# Designing a minibinder for an Rrf2 family regulator

The target is an Rrf2 family transcriptional regulator from Eubacteriales, or possibly one domain of it.

Target sequence: MEYAITILDGLYHNGSMSAKELSEMKNIPSPFIYRILKRLEEGGILSIKRGPKGGYSLCRNCDELTLCDIIDVFDNTFLVIECMKKEYECSRNHKSDCCMHGEFGRIQNVLRTEFKKKSLTSLFE

Starting binder, 68 residues: SNARAFLERAIDYAVSQGDEDWIHQIALYGLDDALAVSPERRARVKSILRELLRERGLDDALAFVNHQ

Modelled complex:
Amino acid sequence: MEYAITILDGLYHNGSMSAKELSEMKNIPSPFIYRILKRLEEGGILSIKRGPKGGYSLCRNCDELTLCDIIDVFDNTFLVIECMKKEYECSRNHKSDCCMHGEFGRIQNVLRTEFKKKSLTSLFE
Amino acid sequence: SNARAFLERAIDYAVSQGDEDWIHQIALYGLDDALAVSPERRARVKSILRELLRERGLDDALAFVNHQ
């Protein structure tokens, strides 16, 4: 997640860049950067241009993106307990007074609300 | 094998286009697709990639695959 934001900051300020250029500029280890770029590209945040003049570039407007959008690309950020997962098979025997599900659900909603407050443009400028 | 022939053609095409990022992507996507089948298939694809990259002197991509 932190590396993803650093990559997007680099692309916002510099335009199209190769993974090698981003790795060197942002001090991101080579084993990590291609996987992060793959996730961001699959999430529709980046596009890649093939060839010698190619590279990664933003394909969404940072005015329209928030940290919450980036968290969602990585699927599992800020799940406090497993019963917050959409795919979790919760027992039908869960009582309406499950204190863990209720309170951690509240906390997760607070965190997601905070992550939606600023655009990525506001963060990078 | 069919996997080796496919990966070899893909790597050689990316090399012909001068696209070093594409070589890394072929490797990463190949490993991820193989893992979706089984850990044993991932290990086999990793071995194939290491061989193909070593034969071609693609040292950066080989180092990347070694760390995967």

The target's site combines helical residues, including A19, P31, Y34, R35 and K38, with a loop carrying R50, G51 and P52 and a strand carrying Y56. All structures and binding effects here are predictions; none has been measured.

Each step makes substitutions in the template, the best binder so far, and they carry forward only if the variant becomes the new template.

## The binder's loop and second helix

Problem: We begin with Q17M, G18Q and D32S. Binder Q17 and G18 graze the target loop, while D32 forms salt bridges with target R35 and K38. Does the target get a stronger partner?

Solution: No, a far weaker one is predicted, with no reliable placement. Losing the salt bridges is a plausible cause, though the three substitutions cannot be separated.

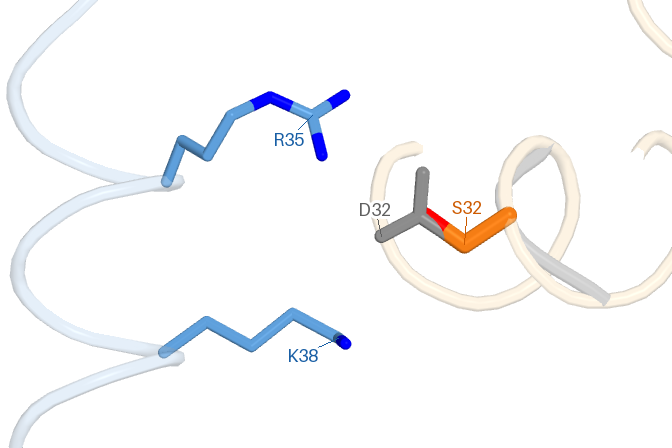
D32S on the template's pose near target R35 and K38, with the old side chain gray, the new one orange and target residues blue. In every panel, a dashed line is a polar contact in that particular model; a bond that most other predictions lack is treated as absent in the text.

Problem: Binder D19 rests against target G51 and hydrogen-bonds to its backbone. If we introduce D19E, should we expect improvement?

Solution: No, expect a steep decline. The binding arrangement becomes uncertain. Glutamate keeps the charge but adds a methylene, suggesting that length matters here.

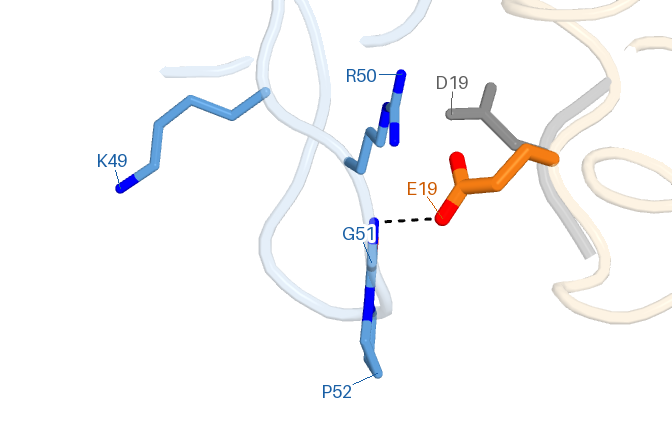
D19E beside target K49, R50, G51 and P52.

Problem: Binder Q25 hydrogen-bonds to target R50 and Y56, and binder D32 pairs with target R35 and K38. With Q25Y and D32Q, is binding increased, decreased or unchanged?

Solution: Greatly decreased, in the prediction, and no dependable complex emerges. The lost charge, the bulky ring or both could be responsible.

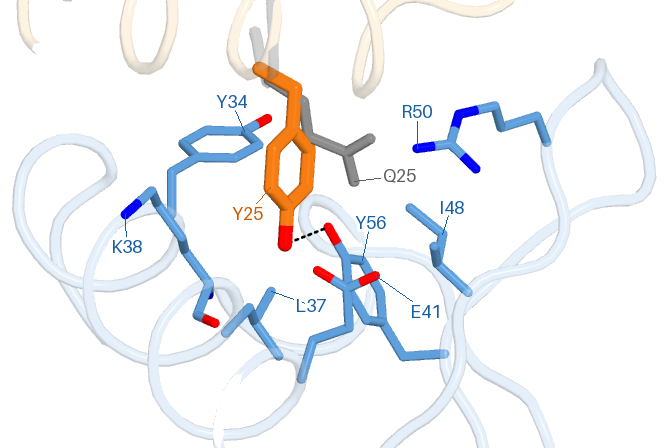
Q25Y among target Y34, L37, K38, E41, I48, R50 and Y56.

Problem: Binder D19 bonds to target G51, while binder D21 hydrogen-bonds to the target's A19 backbone and Y34. Gain, loss or no change from D19W with D21Y?

Solution: A large predicted loss, leaving the binder without a convincing position. Big aromatics probably cannot reproduce the close hydrogen bonds of the aspartates.

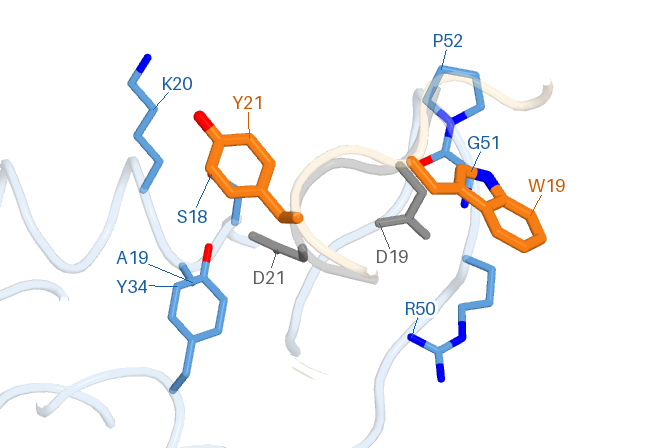
D19W and D21Y on the template's pose, near target A19, Y34, R50 and G51.

Problem: Consider N2P, F6P and Y29R. Binder N2 and F6 make no lasting target contact, while Y29 lies against target K38. Does this make a stronger partner?

Solution: Yes, a stronger one is predicted, and it becomes the template. None of the new residues touches the target steadily, and binder Q25 loses its bond to target R50. The contacts do not explain the gain, and no single substitution can take credit.

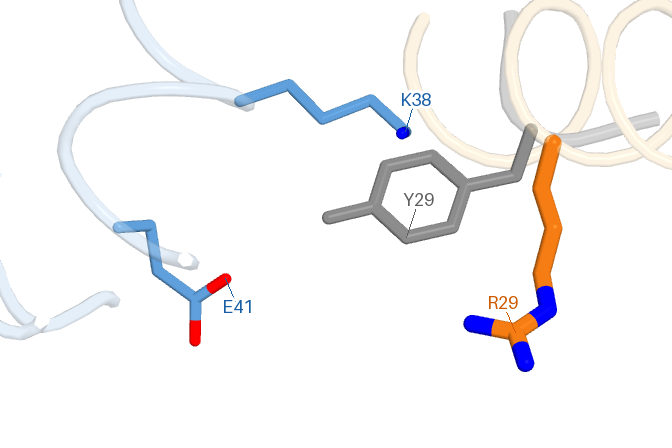
Y29R near target K38 and E41.

Problem: In this template, binder D19 still bonds to the backbone of target G51. Should we expect D19E to improve it?

Solution: No, expect a large decline. Glutamate keeps that bond and adds a salt bridge to target R50. Binder W22 also reaches target I48, and binder R29 pairs with target E41. These additions do not account for the decline; perhaps accommodating the longer side chain strains the loop.

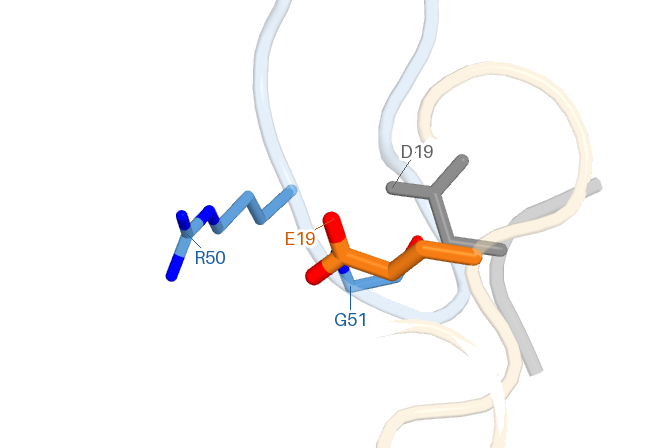
D19E with target R50 and G51.

Problem: Binder Q25 bonds to target Y56, binder L28 nestles among target Y34, R35 and K38, and binder D32 pairs with the latter two. How would you classify the effect of Q25N, L28A and D32L on binding?

Solution: Sharply decreased, as modelled, with no trustworthy pose. Shorter reach, reduced hydrophobic surface and lost charge may each contribute.

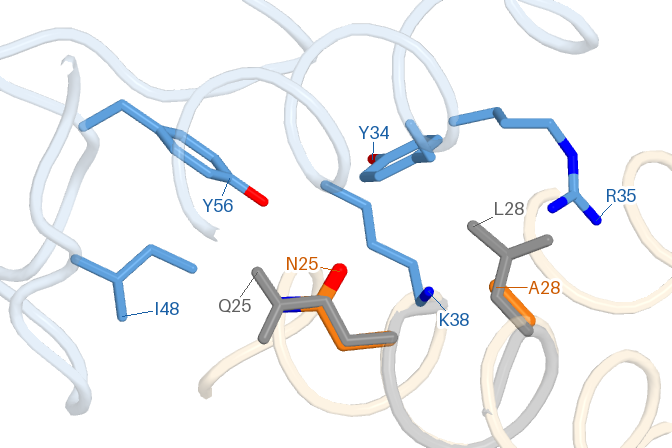
Q25N and L28A on the template's pose, with target Y34, R35, K38, I48 and Y56.

Problem: Binder V15, in the first helix, has no steady target contact, and Q25 hydrogen-bonds to target Y56. Gain, loss or no change from V15A with Q25M?

Solution: A predicted gain, and both join the template. Binder M25 lies against target Y34 and K38. Binder R29 now touches target K38, despite their like charges, and pairs with target E41. Flexible, nonpolar methionine plausibly suits the tyrosine ring and lysine's hydrocarbon stem, although V15A may contribute.

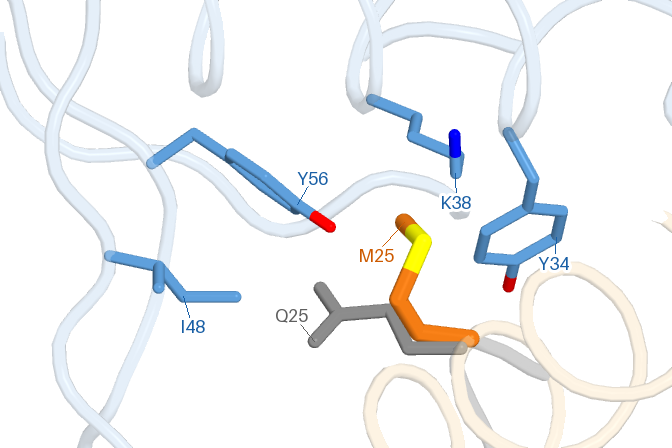
Q25M among target Y34, K38, I48 and Y56.

Problem: With methionine installed, binder D19 retains its bond to target G51. Could you check whether D19E now gives the target a stronger partner?

Solution: No, a much weaker one is predicted. Glutamate again bonds to target G51 and R50. Binder M25 gains contact with target Y56, while binder R29 loses both a repulsion with target K38 and a salt bridge with target E42. The same result in three backgrounds suggests a need for aspartate's shorter reach.

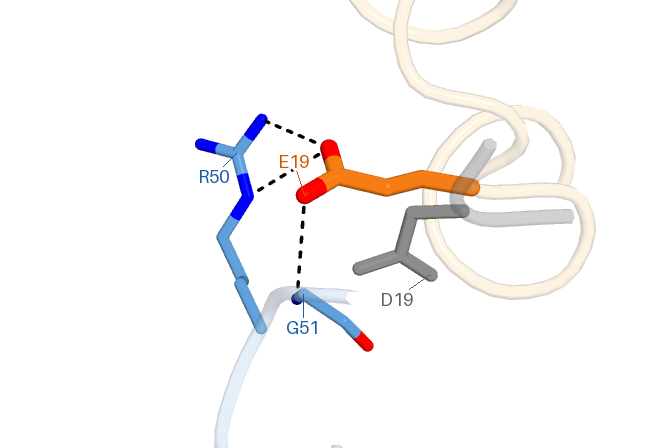
D19E next to target R50 and G51.

## The rim and outer surface

Problem: Binder P39 and A63, in the third and fourth helices, make no sustained target contact. If we introduce P39R and A63S, should we expect improvement?

Solution: No, expect no meaningful change, so the template stays. Neither replacement engages the target, which probably explains the indifference.

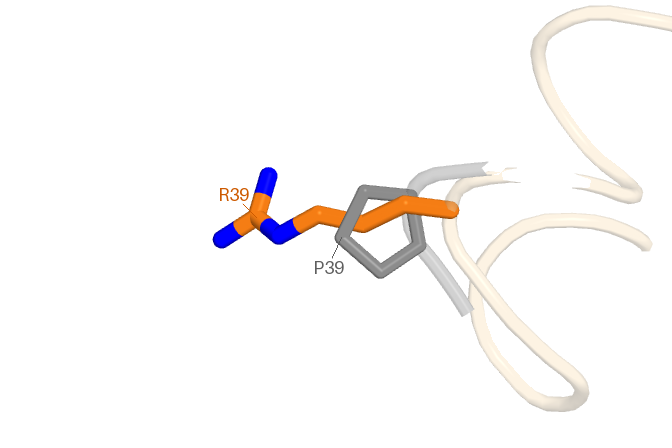
P39R, with no target residue near enough to draw.

Problem: Binder Q17 only brushes target G51 and P52. Does Q17K leave binding increased, decreased or unchanged?

Solution: Decreased, by prediction. Lysine makes no stable contact. The light touch may be useful, or positive charge may be unwelcome near this basic site; the contacts do not settle it.

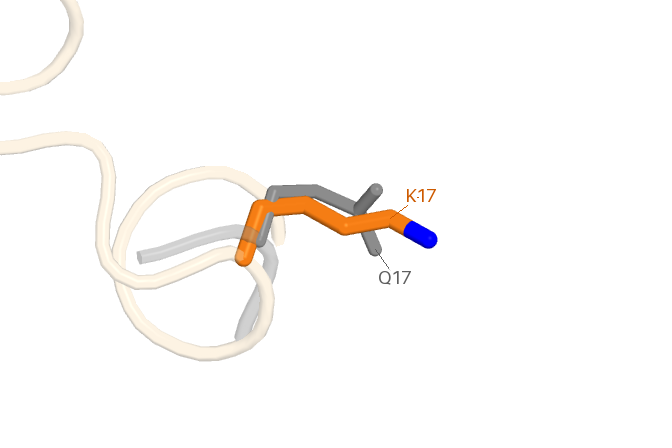
Q17K, with no target residue within drawing range.

Problem: Binder W22 leans on target R50, while binder E40 and E55 have no regular target contact. Gain, loss or no change from W22R, E40Q and E55D?

Solution: A predicted loss. Binder R22 puts positive charge beside target R50. That repulsion may outweigh binder M25's added contacts with target L37 and Y56, though the other substitutions could also matter.

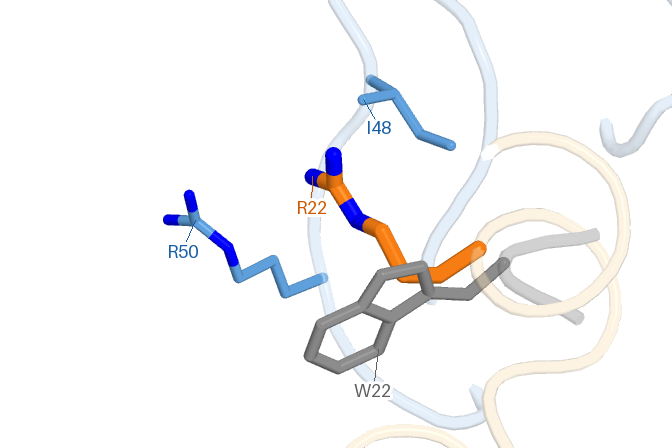
W22R near target I48 and R50.

## Around the target's Y34, R35 and K38

Problem: Binder W22 touches target R50, and binder L28 sits among target Y34, R35 and K38. Do W22D and L28D make a stronger partner?

Solution: No, a far weaker one is predicted, and its placement is unresolved. Opposite charge seems a poor replacement for packing here: arginine and lysine also offer carbon-rich stems that suit nonpolar neighbours.

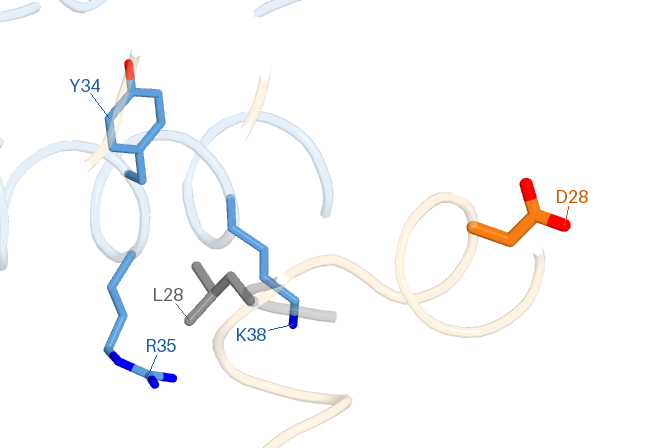
L28D on the template's pose, with target Y34, R35 and K38.

Problem: Binder D19 bonds to target G51, and binder D32 bridges target R35 and K38. Should we expect improvement from D19G with D32N?

Solution: No, expect a severe decline, without a credible docked structure. Glycine removes a hydrogen-bonding side chain, and asparagine keeps aspartate's size without its charge. Either could be costly.

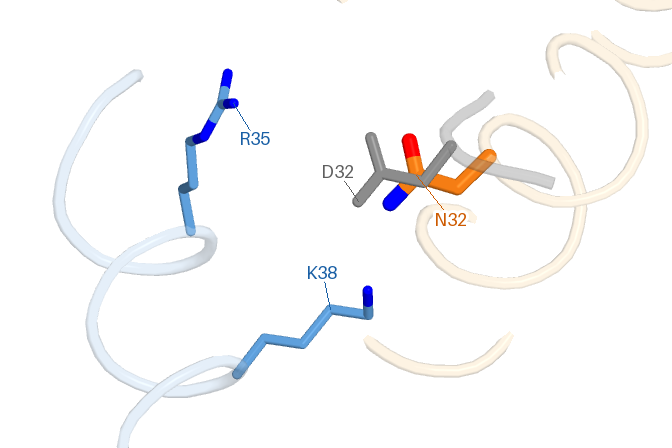
D32N facing target R35 and K38.

Problem: Take L28Q alone, replacing the leucine that contacts target Y34, R35 and K38. Classify its effect on binding as increased, decreased or unchanged.

Solution: Greatly decreased, in the model, with no well-defined complex. This step isolates binder position 28 and suggests that a polar amide cannot replace leucine's hydrophobic packing.

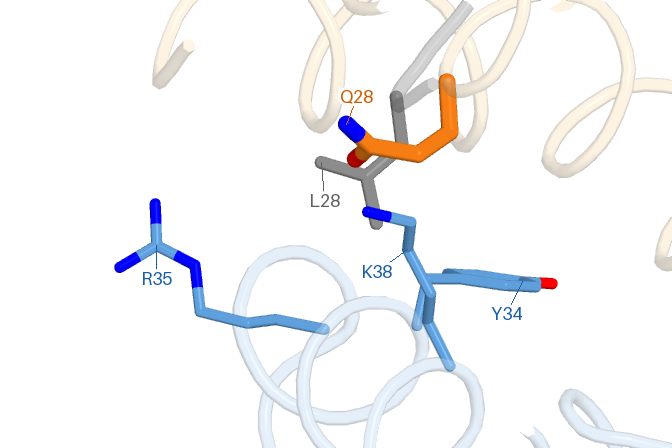
L28Q beside target Y34, R35 and K38.

Problem: Binder R29 forms salt bridges with target E41 and E42 but presses against the positive target K38. Gain, loss or no change from R29Q?

Solution: A predicted gain, and R29Q enters the template. Glutamine gives up the salt bridges and hydrogen-bonds to target K38. Turning a repulsion into a bond is apparently worth more than those ion pairs.

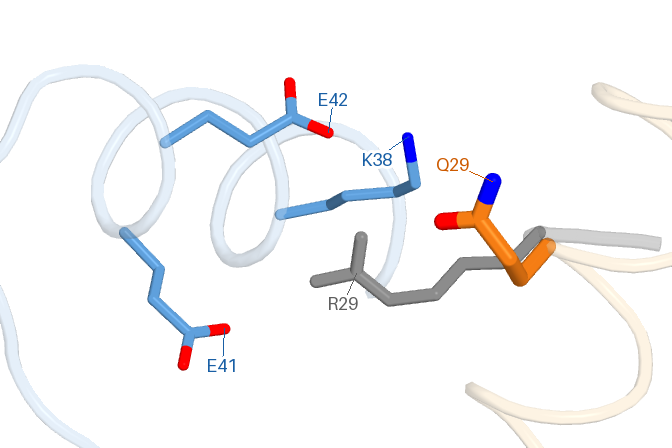
R29Q with target K38, E41 and E42.

Problem: Binder D21 hydrogen-bonds to the target's A19 backbone and Y34. Would D21W give the target a stronger partner?

Solution: No, a much weaker one is computed, with no secure placement. Tryptophan lacks the carboxylate's hydrogen-bond acceptors and is probably too large for this spot.

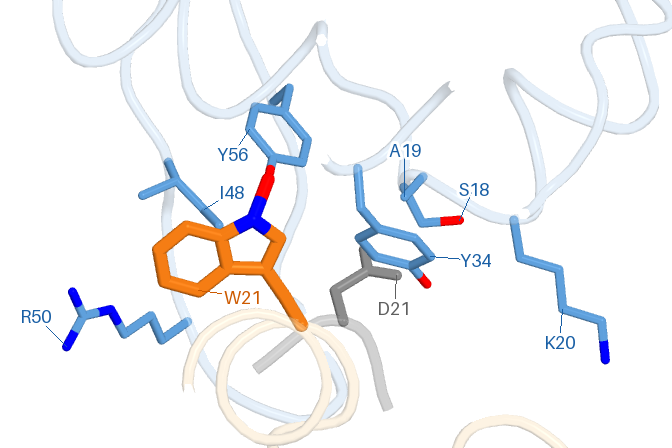
D21W near target S18, A19, K20, Y34 and Y56.

Problem: Binder L28 contacts target Y34, R35 and K38, binder Q29 bonds to that lysine, and binder F64 covers target P31 and Y34. Should we expect L28F, Q29I and F64V to improve matters?

Solution: No, expect a major decline, and the pose becomes doubtful. Crowding at binder position 28, a missing bond at 29 and a gap at 64 are all possible causes.

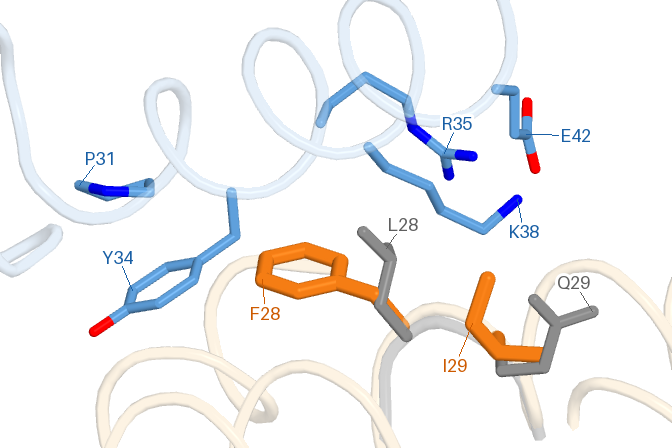
L28F and Q29I on the template's pose, with target P31, Y34, R35, K38 and E42.

Problem: Binder Q29 hydrogen-bonds to target K38. Is binding increased, decreased or unchanged by Q29Y, which restores the starting residue?

Solution: Strongly decreased, as predicted. Tyrosine rests against target K38 and bonds to target E41, while binder R42 comes near the like-charged target R35. Losing the bond to lysine and adding that repulsion may explain the drop.

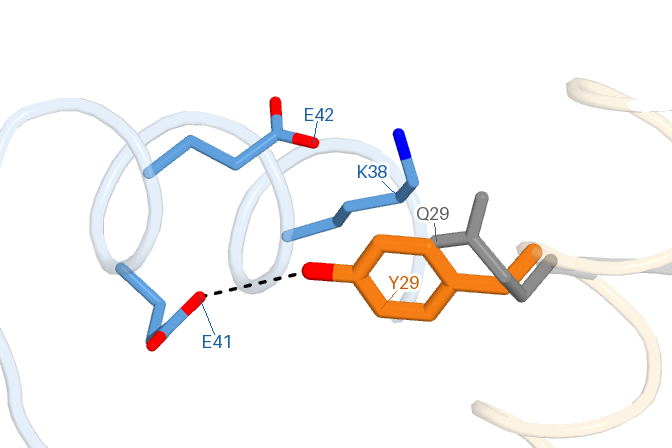
Q29Y beside target K38, E41 and E42.

## The whole interface

The best design carries N2P, F6P, V15A, Q25M and Y29Q, the last reached by way of arginine. It is predicted to be far better than the starting binder, with a confidently modelled interface.

Final sequence: SPARAPLERAIDYAASQGDEDWIHMIALQGLDDALAVSPERRARVKSILRELLRERGLDDALAFVNHQ

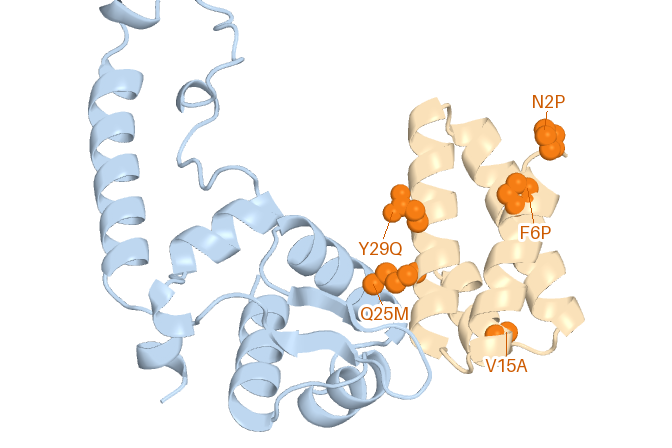
The final complex, with the target pale blue, the binder pale orange and side chains that differ from the start as orange spheres.

What does this target want? The predictions favor a nonpolar centre on the binder's second helix: L28 against target Y34, R35 and K38, and M25, introduced alongside V15A, against target Y34, L37, K38 and Y56. Beside it, they prefer neutral glutamine at binder position 29, bonding to target K38, over arginine or tyrosine.

Around that centre they favor short acidic side chains, with binder D19 bonding to target G51 and binder D21 to target A19 and Y34. Keeping binder D32 opposite target R35 and K38, and aromatic binder W22 against target R50, also looks favorable, although both change only in combined steps. Binder H24, F64, H67 and Q68 complete the interface around target P31 and Y34, but their individual requirements are untested.

The predictions argue against lengthening the binder's D19, putting bulk at 21, making 28 polar, or adding positive charge at 17 and probably 22. At this site, a side chain of the right length and polarity appears to be worth more than an extra salt bridge.